Designing a minibinder against a blue-light sensor

The target was a "sensors of blue-light using FAD" protein from Erythrobacteraceae.

Target sequence: MEQVLYSSIARKGLGSDEVFTIIQTASRLNPQRDITCFLIFRDGRFLQLVEGPGHELDRLIDDLLGDPRHHSLEVLERTQIDARSFPNWRMKRVSRSTGQSALDEIREGLSSNPSGEAVMDAIDEFLETTAA

Starting binder: QEEYVYVYIENGKIFMKIDEDGGPVQMDLDDAKEFLEELEKGQGKNTSKVYKQAIKKLKEAVKELEAQ

Predicted structure:
Amino acid sequence: MEQVLYSSIARKGLGSDEVFTIIQTASRLNPQRDITCFLIFRDGRFLQLVEGPGHELDRLIDDLLGDPRHHSLEVLERTQIDARSFPNWRMKRVSRSTGQSALDEIREGLSSNPSGEAVMDAIDEFLETTAA
Amino acid sequence: QEEYVYVYIENGKIFMKIDEDGGPVQMDLDDAKEFLEELEKGQGKNTSKVYKQAIKKLKEAVKELEAQ
């Protein structure tokens, strides 16, 4: 079981209608691939944490690298985990403007992960470098 | 007759299933309001029945949760 945190930059001119289709596709495919996740879209940038079988996450990353709706994909953290931090989040959307209660849930979920502090630090840096 | 999007409230959170066999997208109230604003901005470009139904159902759920 692996956990991956990655970021990317949305294509210039990406519309809200296209963000919807990204979420629609993920909500359909993630259960089939045994993936749980959360997503933040903020200041034209995506941040996503995904959890699942390593081979399914590899396939997801390969798909994302070929997706023209974004570029500059960067894996920020990749960790082996014994158990999911967010087992009930088939797809959790996290608000760009009201993060404190969601950030508290994320911090709590990561507290049992040996690398959870590093993952949380990367999330905090993303939020510091993007506008709400 | 033609339902593509199902939205429900559970434990103070909003869940939206896009397509019958998809997994739910989970949102708190603030995220749901934000998502609704984003969807409304895009409705001129996406004219699909799924997209329009997502706006309608999400708007109804936000109003319901705000009233609680």

All structures and binding effects described here were computed, not measured.

1. With Gln26→Leu, Met27→Ile, Asp31→Glu and Glu34→Ala, the variant was predicted to bind far worse than the starting binder, the initial template. Binder Gln26 had formed backbone hydrogen bonds with target Met91 and Arg93, whereas Leu26 only rested against target Trp89 and Lys92. Salt bridges from binder positions 31 and 34 to the target's arginines also disappeared. Either loss could have mattered.

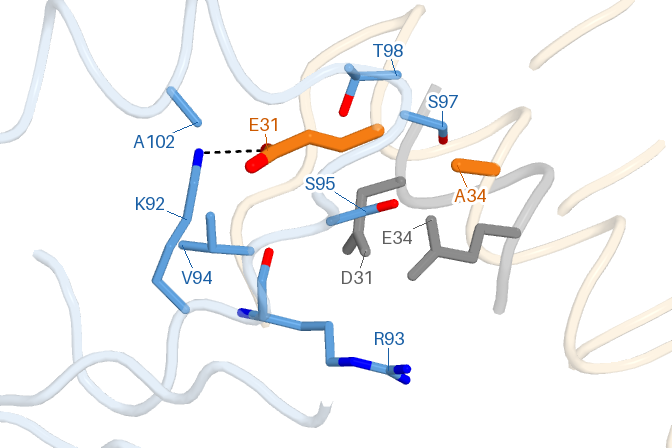
Asp31→Glu and Glu34→Ala near target Lys92, Arg93 and Ser95, with old side chains gray, new ones orange and target residues blue. Dashes in these pictures mark polar contacts in a single prediction; the description keeps to bonds found in a majority of the models.

2. Gly23→Ala and Glu34→Asp decreased predicted affinity relative to the template. Binder Ala23 kept the loop's backbone bond to target Ser27 and added packing against target Pro31 and Arg90, while Asp34 preserved the glutamate's contacts. Binder Asp31 moved its salt bridge from target Arg93 to Lys92, but nothing here clearly explained the drop.

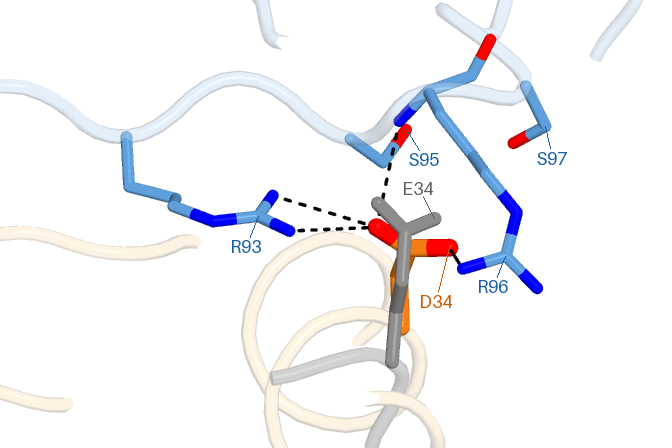
Glu34→Asp near target Arg93, Ser95 and Arg96.

3. Between the template and the variant with Gln26→Glu, Glu34→Lys, Glu38→Gln and Leu39→Phe, the better predicted binder was the template, by far. The variant could not be placed reliably. Binder Glu34 and Glu38 had both paired with target Arg93 and Arg96, so removing both acids may have hurt, as may enlarging binder Leu39 against target Phe20.

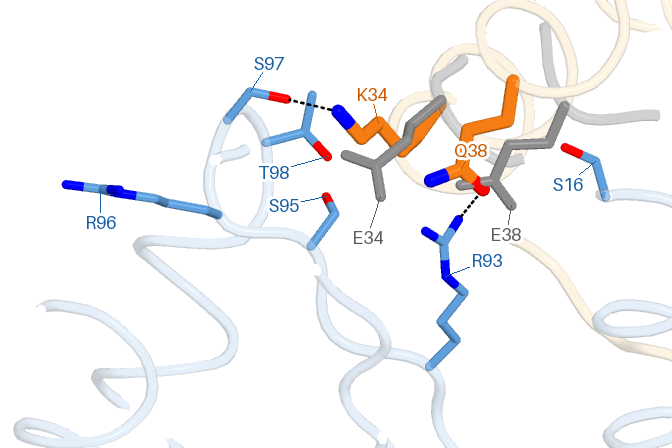
Glu34→Lys and Glu38→Gln with target Ser16, Arg93 and Arg96.

4. For the Glu34→Lys and Gly42→Arg variant, modelled binding was about the same as the template's. Binder Lys34 gave up the salt bridges to target Arg93 and Arg96, and Arg42, further along helix 1, only grazed the target around Ser16. Those bridges were apparently dispensable, although new contacts, such as binder Met16 against target Phe20, may have compensated.

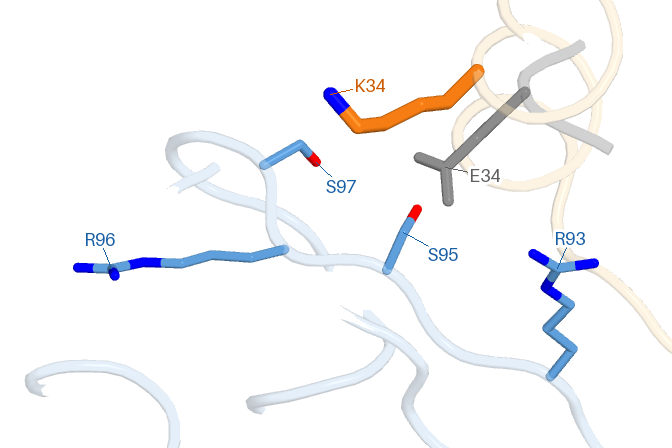
Glu34→Lys near target Arg93, Ser95 and Arg96.

5. Val5→Thr, Gly23→Ala, Gln26→Asn and Lys45→Arg increased predicted affinity, and this variant became the template. On the binder's third strand, Asn26 kept the backbone pairing with target Met91 and Arg93 and added a hydrogen bond to target Lys92. In its loops, Arg45 gained a salt bridge to target Asp17, Ala23 met target Arg90, and Thr5 made no lasting contact. The gain may have been shared among several swaps.

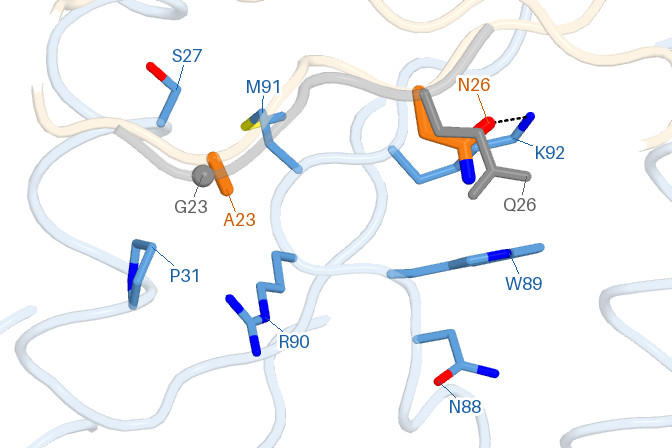
Gln26→Asn and Gly23→Ala near target Ser27, Arg90, Met91 and Lys92.

6. Set against the Lys13→Tyr, Ile18→Gln, Asn26→Trp and Phe35→Tyr variant, the template was much the better predicted binder. No dependable complex emerged. In the template, Lys13 had paired with target Glu105, and Ile18 and Phe35 had together covered target Phe20 and Ile23. A lost charge pair, polar groups on that greasy patch and a bulky tryptophan on the paired strand were all plausible causes.

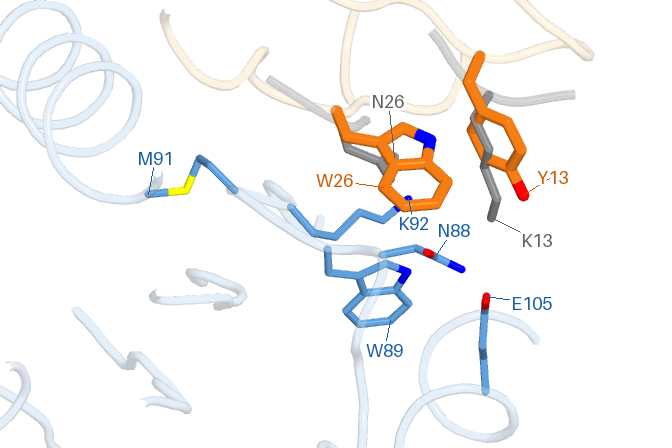
Asn26→Trp and Lys13→Tyr with target Met91, Lys92 and Glu105.

7. With Ile18→His, Phe35→Glu, Gly42→Arg and Val50→Ile, predicted binding was far worse, and the binder's position was uncertain. Binder Ile18, Phe35 and Val50 had each touched target Phe20, Ile23 or both. Burying polar or charged groups costs them their hydration, which made histidine and glutamate the natural suspects, though neither was tested alone.

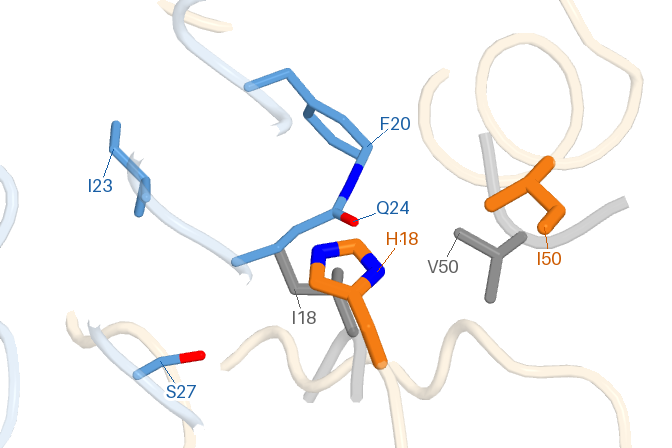
Ile18→His and Val50→Ile with target Phe20, Ile23 and Gln24.

8. Asp31→Trp, Glu34→Asp, Phe35→Tyr and Arg45→Lys sharply decreased predicted affinity, leaving no trustworthy binding mode. Binder Asp31 had lain along target Arg93, Val94 and Ser95, pairing with the arginine. Tryptophan could not supply that charge and may have been too large, but the other swaps could also have contributed.

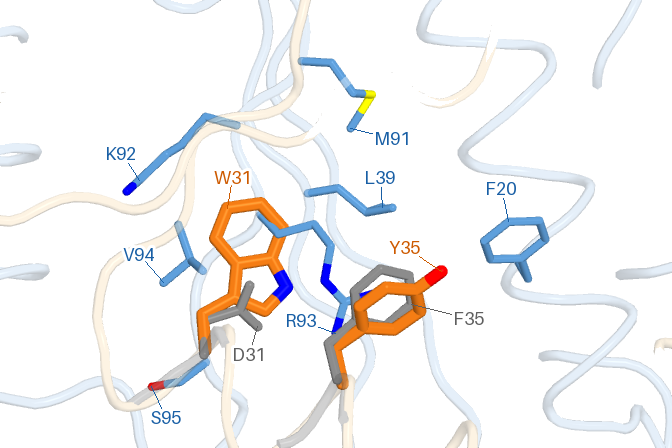
Phe35→Tyr and Asp31→Trp, with the variant laid onto the earlier design's pose, near target Phe20, Arg93 and Val94.

9. Of the template and the Glu34→Asp plus Ser48→Thr variant, neither was predicted to bind appreciably better, so the template stayed. Binder Glu34 had reached target Arg96 and Ser97, whereas the shorter aspartate only hydrogen-bonded to target Ser95. Binder loop position 48 had no stable target contact in either form. Again, the salt bridge to target Arg96 looked optional.

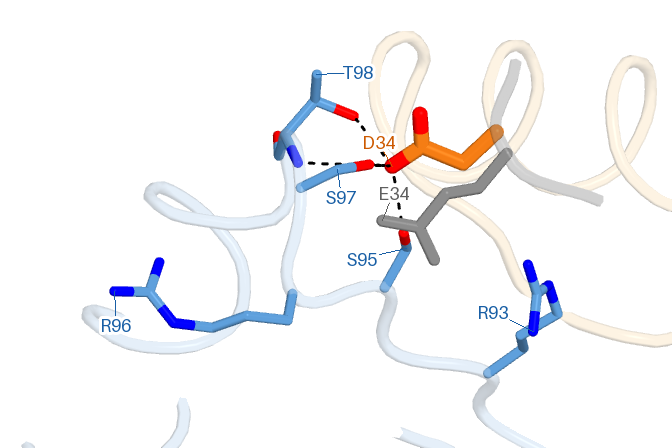
Glu34→Asp beside target Ser95, Arg96 and Ser97.

10. For the variant with Glu3→Asp, Met27→Phe, Phe35→Met and Ala54→Leu, computed binding was far weaker. The ring of binder Phe35 had pressed against target Ile23 and Arg93, which methionine merely brushed. Binder Phe27 and Leu54 kept their predecessors' partners, and Asp3 stayed off the interface, but binder Val50 lost target Phe20. Looser hydrophobic packing seemed the likeliest explanation.

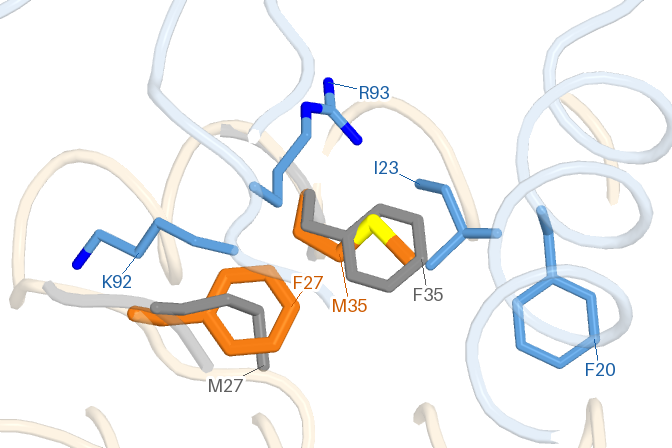
Phe35→Met and Met27→Phe near target Phe20, Ile23 and Arg93.

11. Met16→Leu and Glu34→Asp raised predicted affinity, and both entered the template. This time binder Asp34 held the salt bridge to target Arg96 as well as a hydrogen bond to target Ser95. Leu16, on the binder's second strand, made no persistent target contact, yet binder Phe35 now reached target Phe20. Since Glu34→Asp had brought no gain in earlier combinations, the leucine may have helped indirectly by adjusting the binder's own packing.

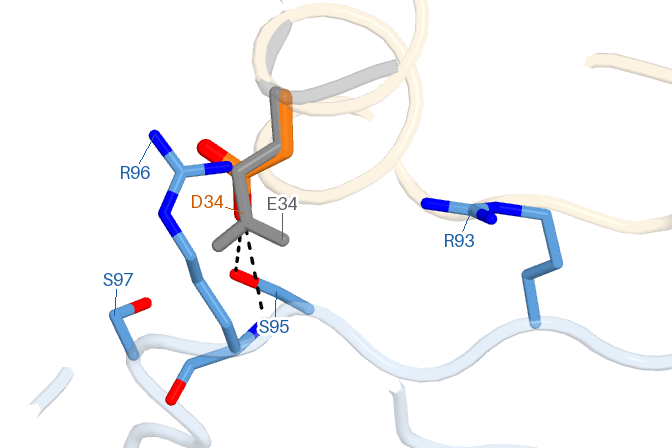
Glu34→Asp with target Arg93, Ser95 and Arg96.

12. Between the template and the Val25→Leu, Gln43→Leu, Gln53→Asn and Lys57→Tyr variant, the better predicted binder was the variant, which became the template. Only binder position 25, on strand 3, consistently touched the target. Leucine there kept target Ile23 and Met91 and let go of Arg93, perhaps fitting that nonpolar pair better, though the other swaps could have acted through the fold. The gain came even as binder Asp34 lost its bonds to target Arg96.

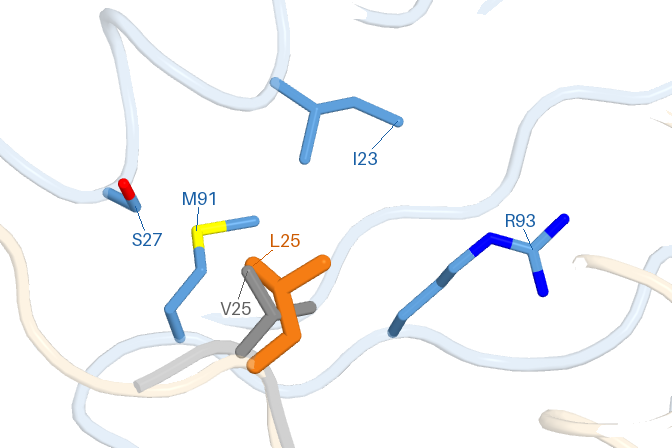
Val25→Leu near target Ile23, Met91 and Arg93.

13. With Pro24→Ala and Tyr51→Phe, the variant was predicted to bind far worse. Binder Ala24 skimmed target Met91 as proline had, and binder Phe51 still lay against target Asp17 and Phe20, so the direct contacts did not explain it. Elsewhere, binder Phe35 lost target Phe20 and binder Asp21 lost target Arg28. The proline's rigidity or the tyrosine's hydroxyl may have helped maintain the fit.

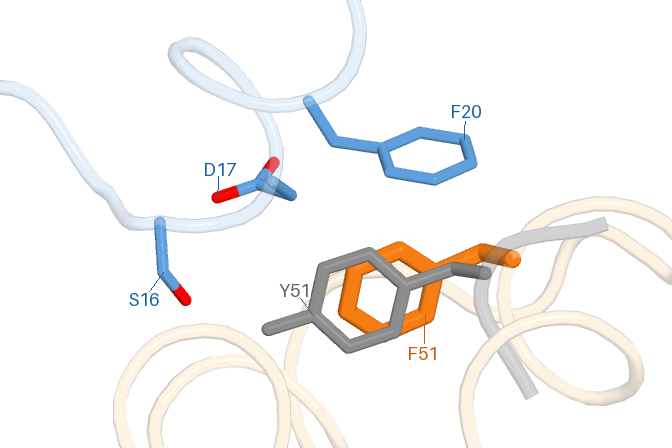
Tyr51→Phe near target Ser16, Asp17 and Phe20.

14. Ile18→Lys, Asp34→Gly, Phe35→Tyr and Thr47→Val lowered predicted affinity, and the binder settled in a different pose. Its positions 18 and 34 left the interface, while its Tyr35 met target Gly66 and Pro68 and its Val47 met target Asp62 and Leu65. Placing a charge where isoleucine had covered target Phe20 and Ile23 may have disfavored the original site.

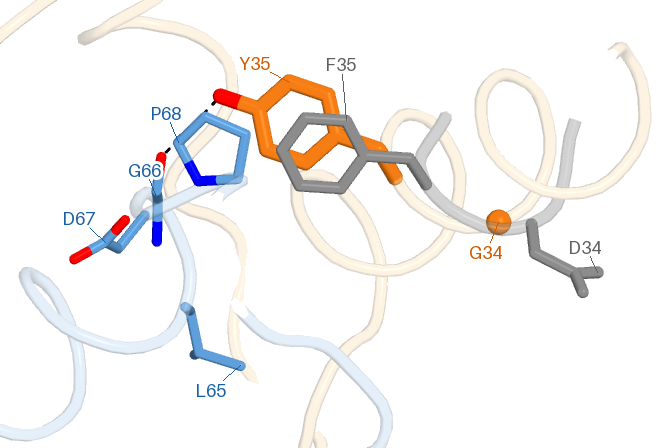
Phe35→Tyr and Asp34→Gly, with the old binder laid onto the new pose, near target Leu65, Gly66 and Pro68.

15. Compared with the Ile18→Leu, Asp30→Leu, Asp31→Ser and Leu39→Ala variant, the template was by far the stronger predicted binder. Binder Ala39 no longer reached target Phe20, and binder Leu18 and Phe35 both missed target Ile23. Binder Ser31 hydrogen-bonded to the backbone of target Arg93 but lost the packing against it, while binder Leu30 remained peripheral. Thinner coverage of the hydrophobic patch probably contributed.

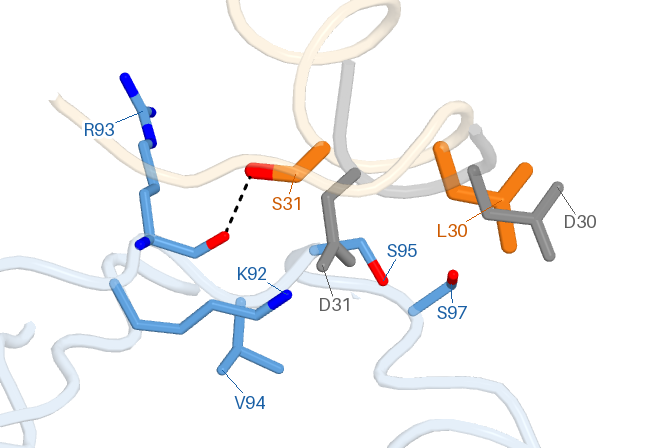
Asp31→Ser and Asp30→Leu near target Arg93, Val94 and Ser95.

16. For the Asp19→Ser, Asp21→Gly, Asn26→Glu and Asp34→Lys variant, modelled binding was much worse. Binder Glu26 kept the strand pairing and gained a salt bridge to target Lys92. However, the binder loop lost both aspartates' contacts with target Arg28, binder Lys34 dropped the hydrogen bonds to target Ser95 and Ser97, and binder Glu37 parted from target Arg96. Together, these losses seemed to outweigh the new pair.

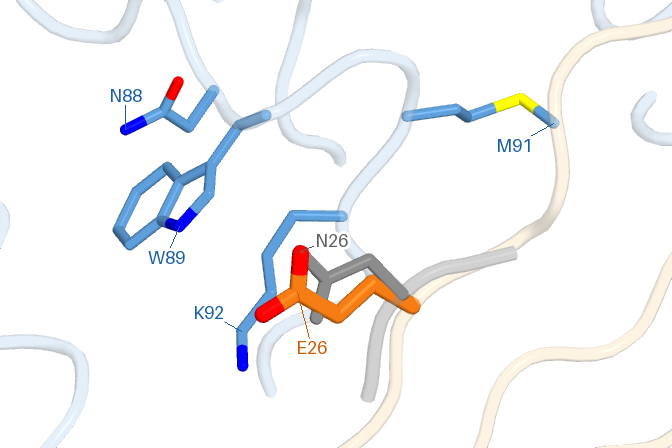
Asn26→Glu near target Met91 and Lys92.

17. Ile18→Val, Asp19→Gly, Asp34→Glu and Gly42→Asp greatly decreased predicted affinity. Binder Asp42 gained hydrogen bonds to target Ser16, but the smaller binder Val18 lost target Ile23, and binder Glu34 kept target Ser95 without Ser97. Binder positions 19 and 21 again released target Arg28, suggesting that this loop contact mattered, although no variant isolated it.

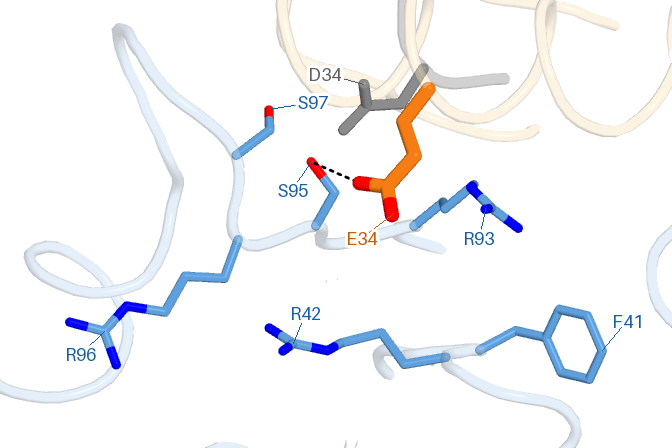
Asp34→Glu near target Ser95, Arg96 and Ser97.

The best design was variant 12, which had a confidently modelled interface and was predicted to bind far better than the start. It carried Val5→Thr, Met16→Leu, Gly23→Ala, Val25→Leu, Gln26→Asn, Glu34→Asp, Gln43→Leu, Lys45→Arg, Gln53→Asn and Lys57→Tyr.

Final binder: QEEYTYVYIENGKIFLKIDEDGAPLNMDLDDAKDFLEELEKGLGRNTSKVYKNAIKYLKEAVKELEAQ

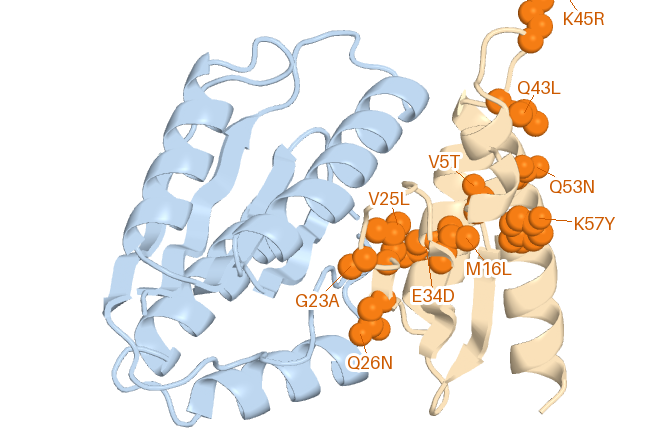
The whole final complex, with the target pale blue, the binder pale orange and side chains that differ from the start as orange spheres.

Overall, the predictions favored a hydrophobic cover over target Phe20, Ile23 and Met91: aliphatic side chains at binder positions 18, 25, 39 and 50, aromatic Phe35 and Tyr51, and a small Ala54. Beside it, they favored backbone pairing from binder Asn26 to target Met91 and Arg93, and from binder Ala23 to target Ser27. At the rim, the preferred binder had aspartates at 19 and 21 facing target Arg28, and another at 31 along target Arg93 to Ser95. Binder position 34 was more tolerant and did not appear to need a salt bridge.

Because swaps always came in groups, the cautions were inferences. The predictions argued against making binder Ile18 or Phe35 more polar, shrinking its Ile18, Phe35 or Leu39, putting large nonpolar residues at its positions 26 or 31, removing its loop acids, or replacing its Pro24 and Tyr51 together.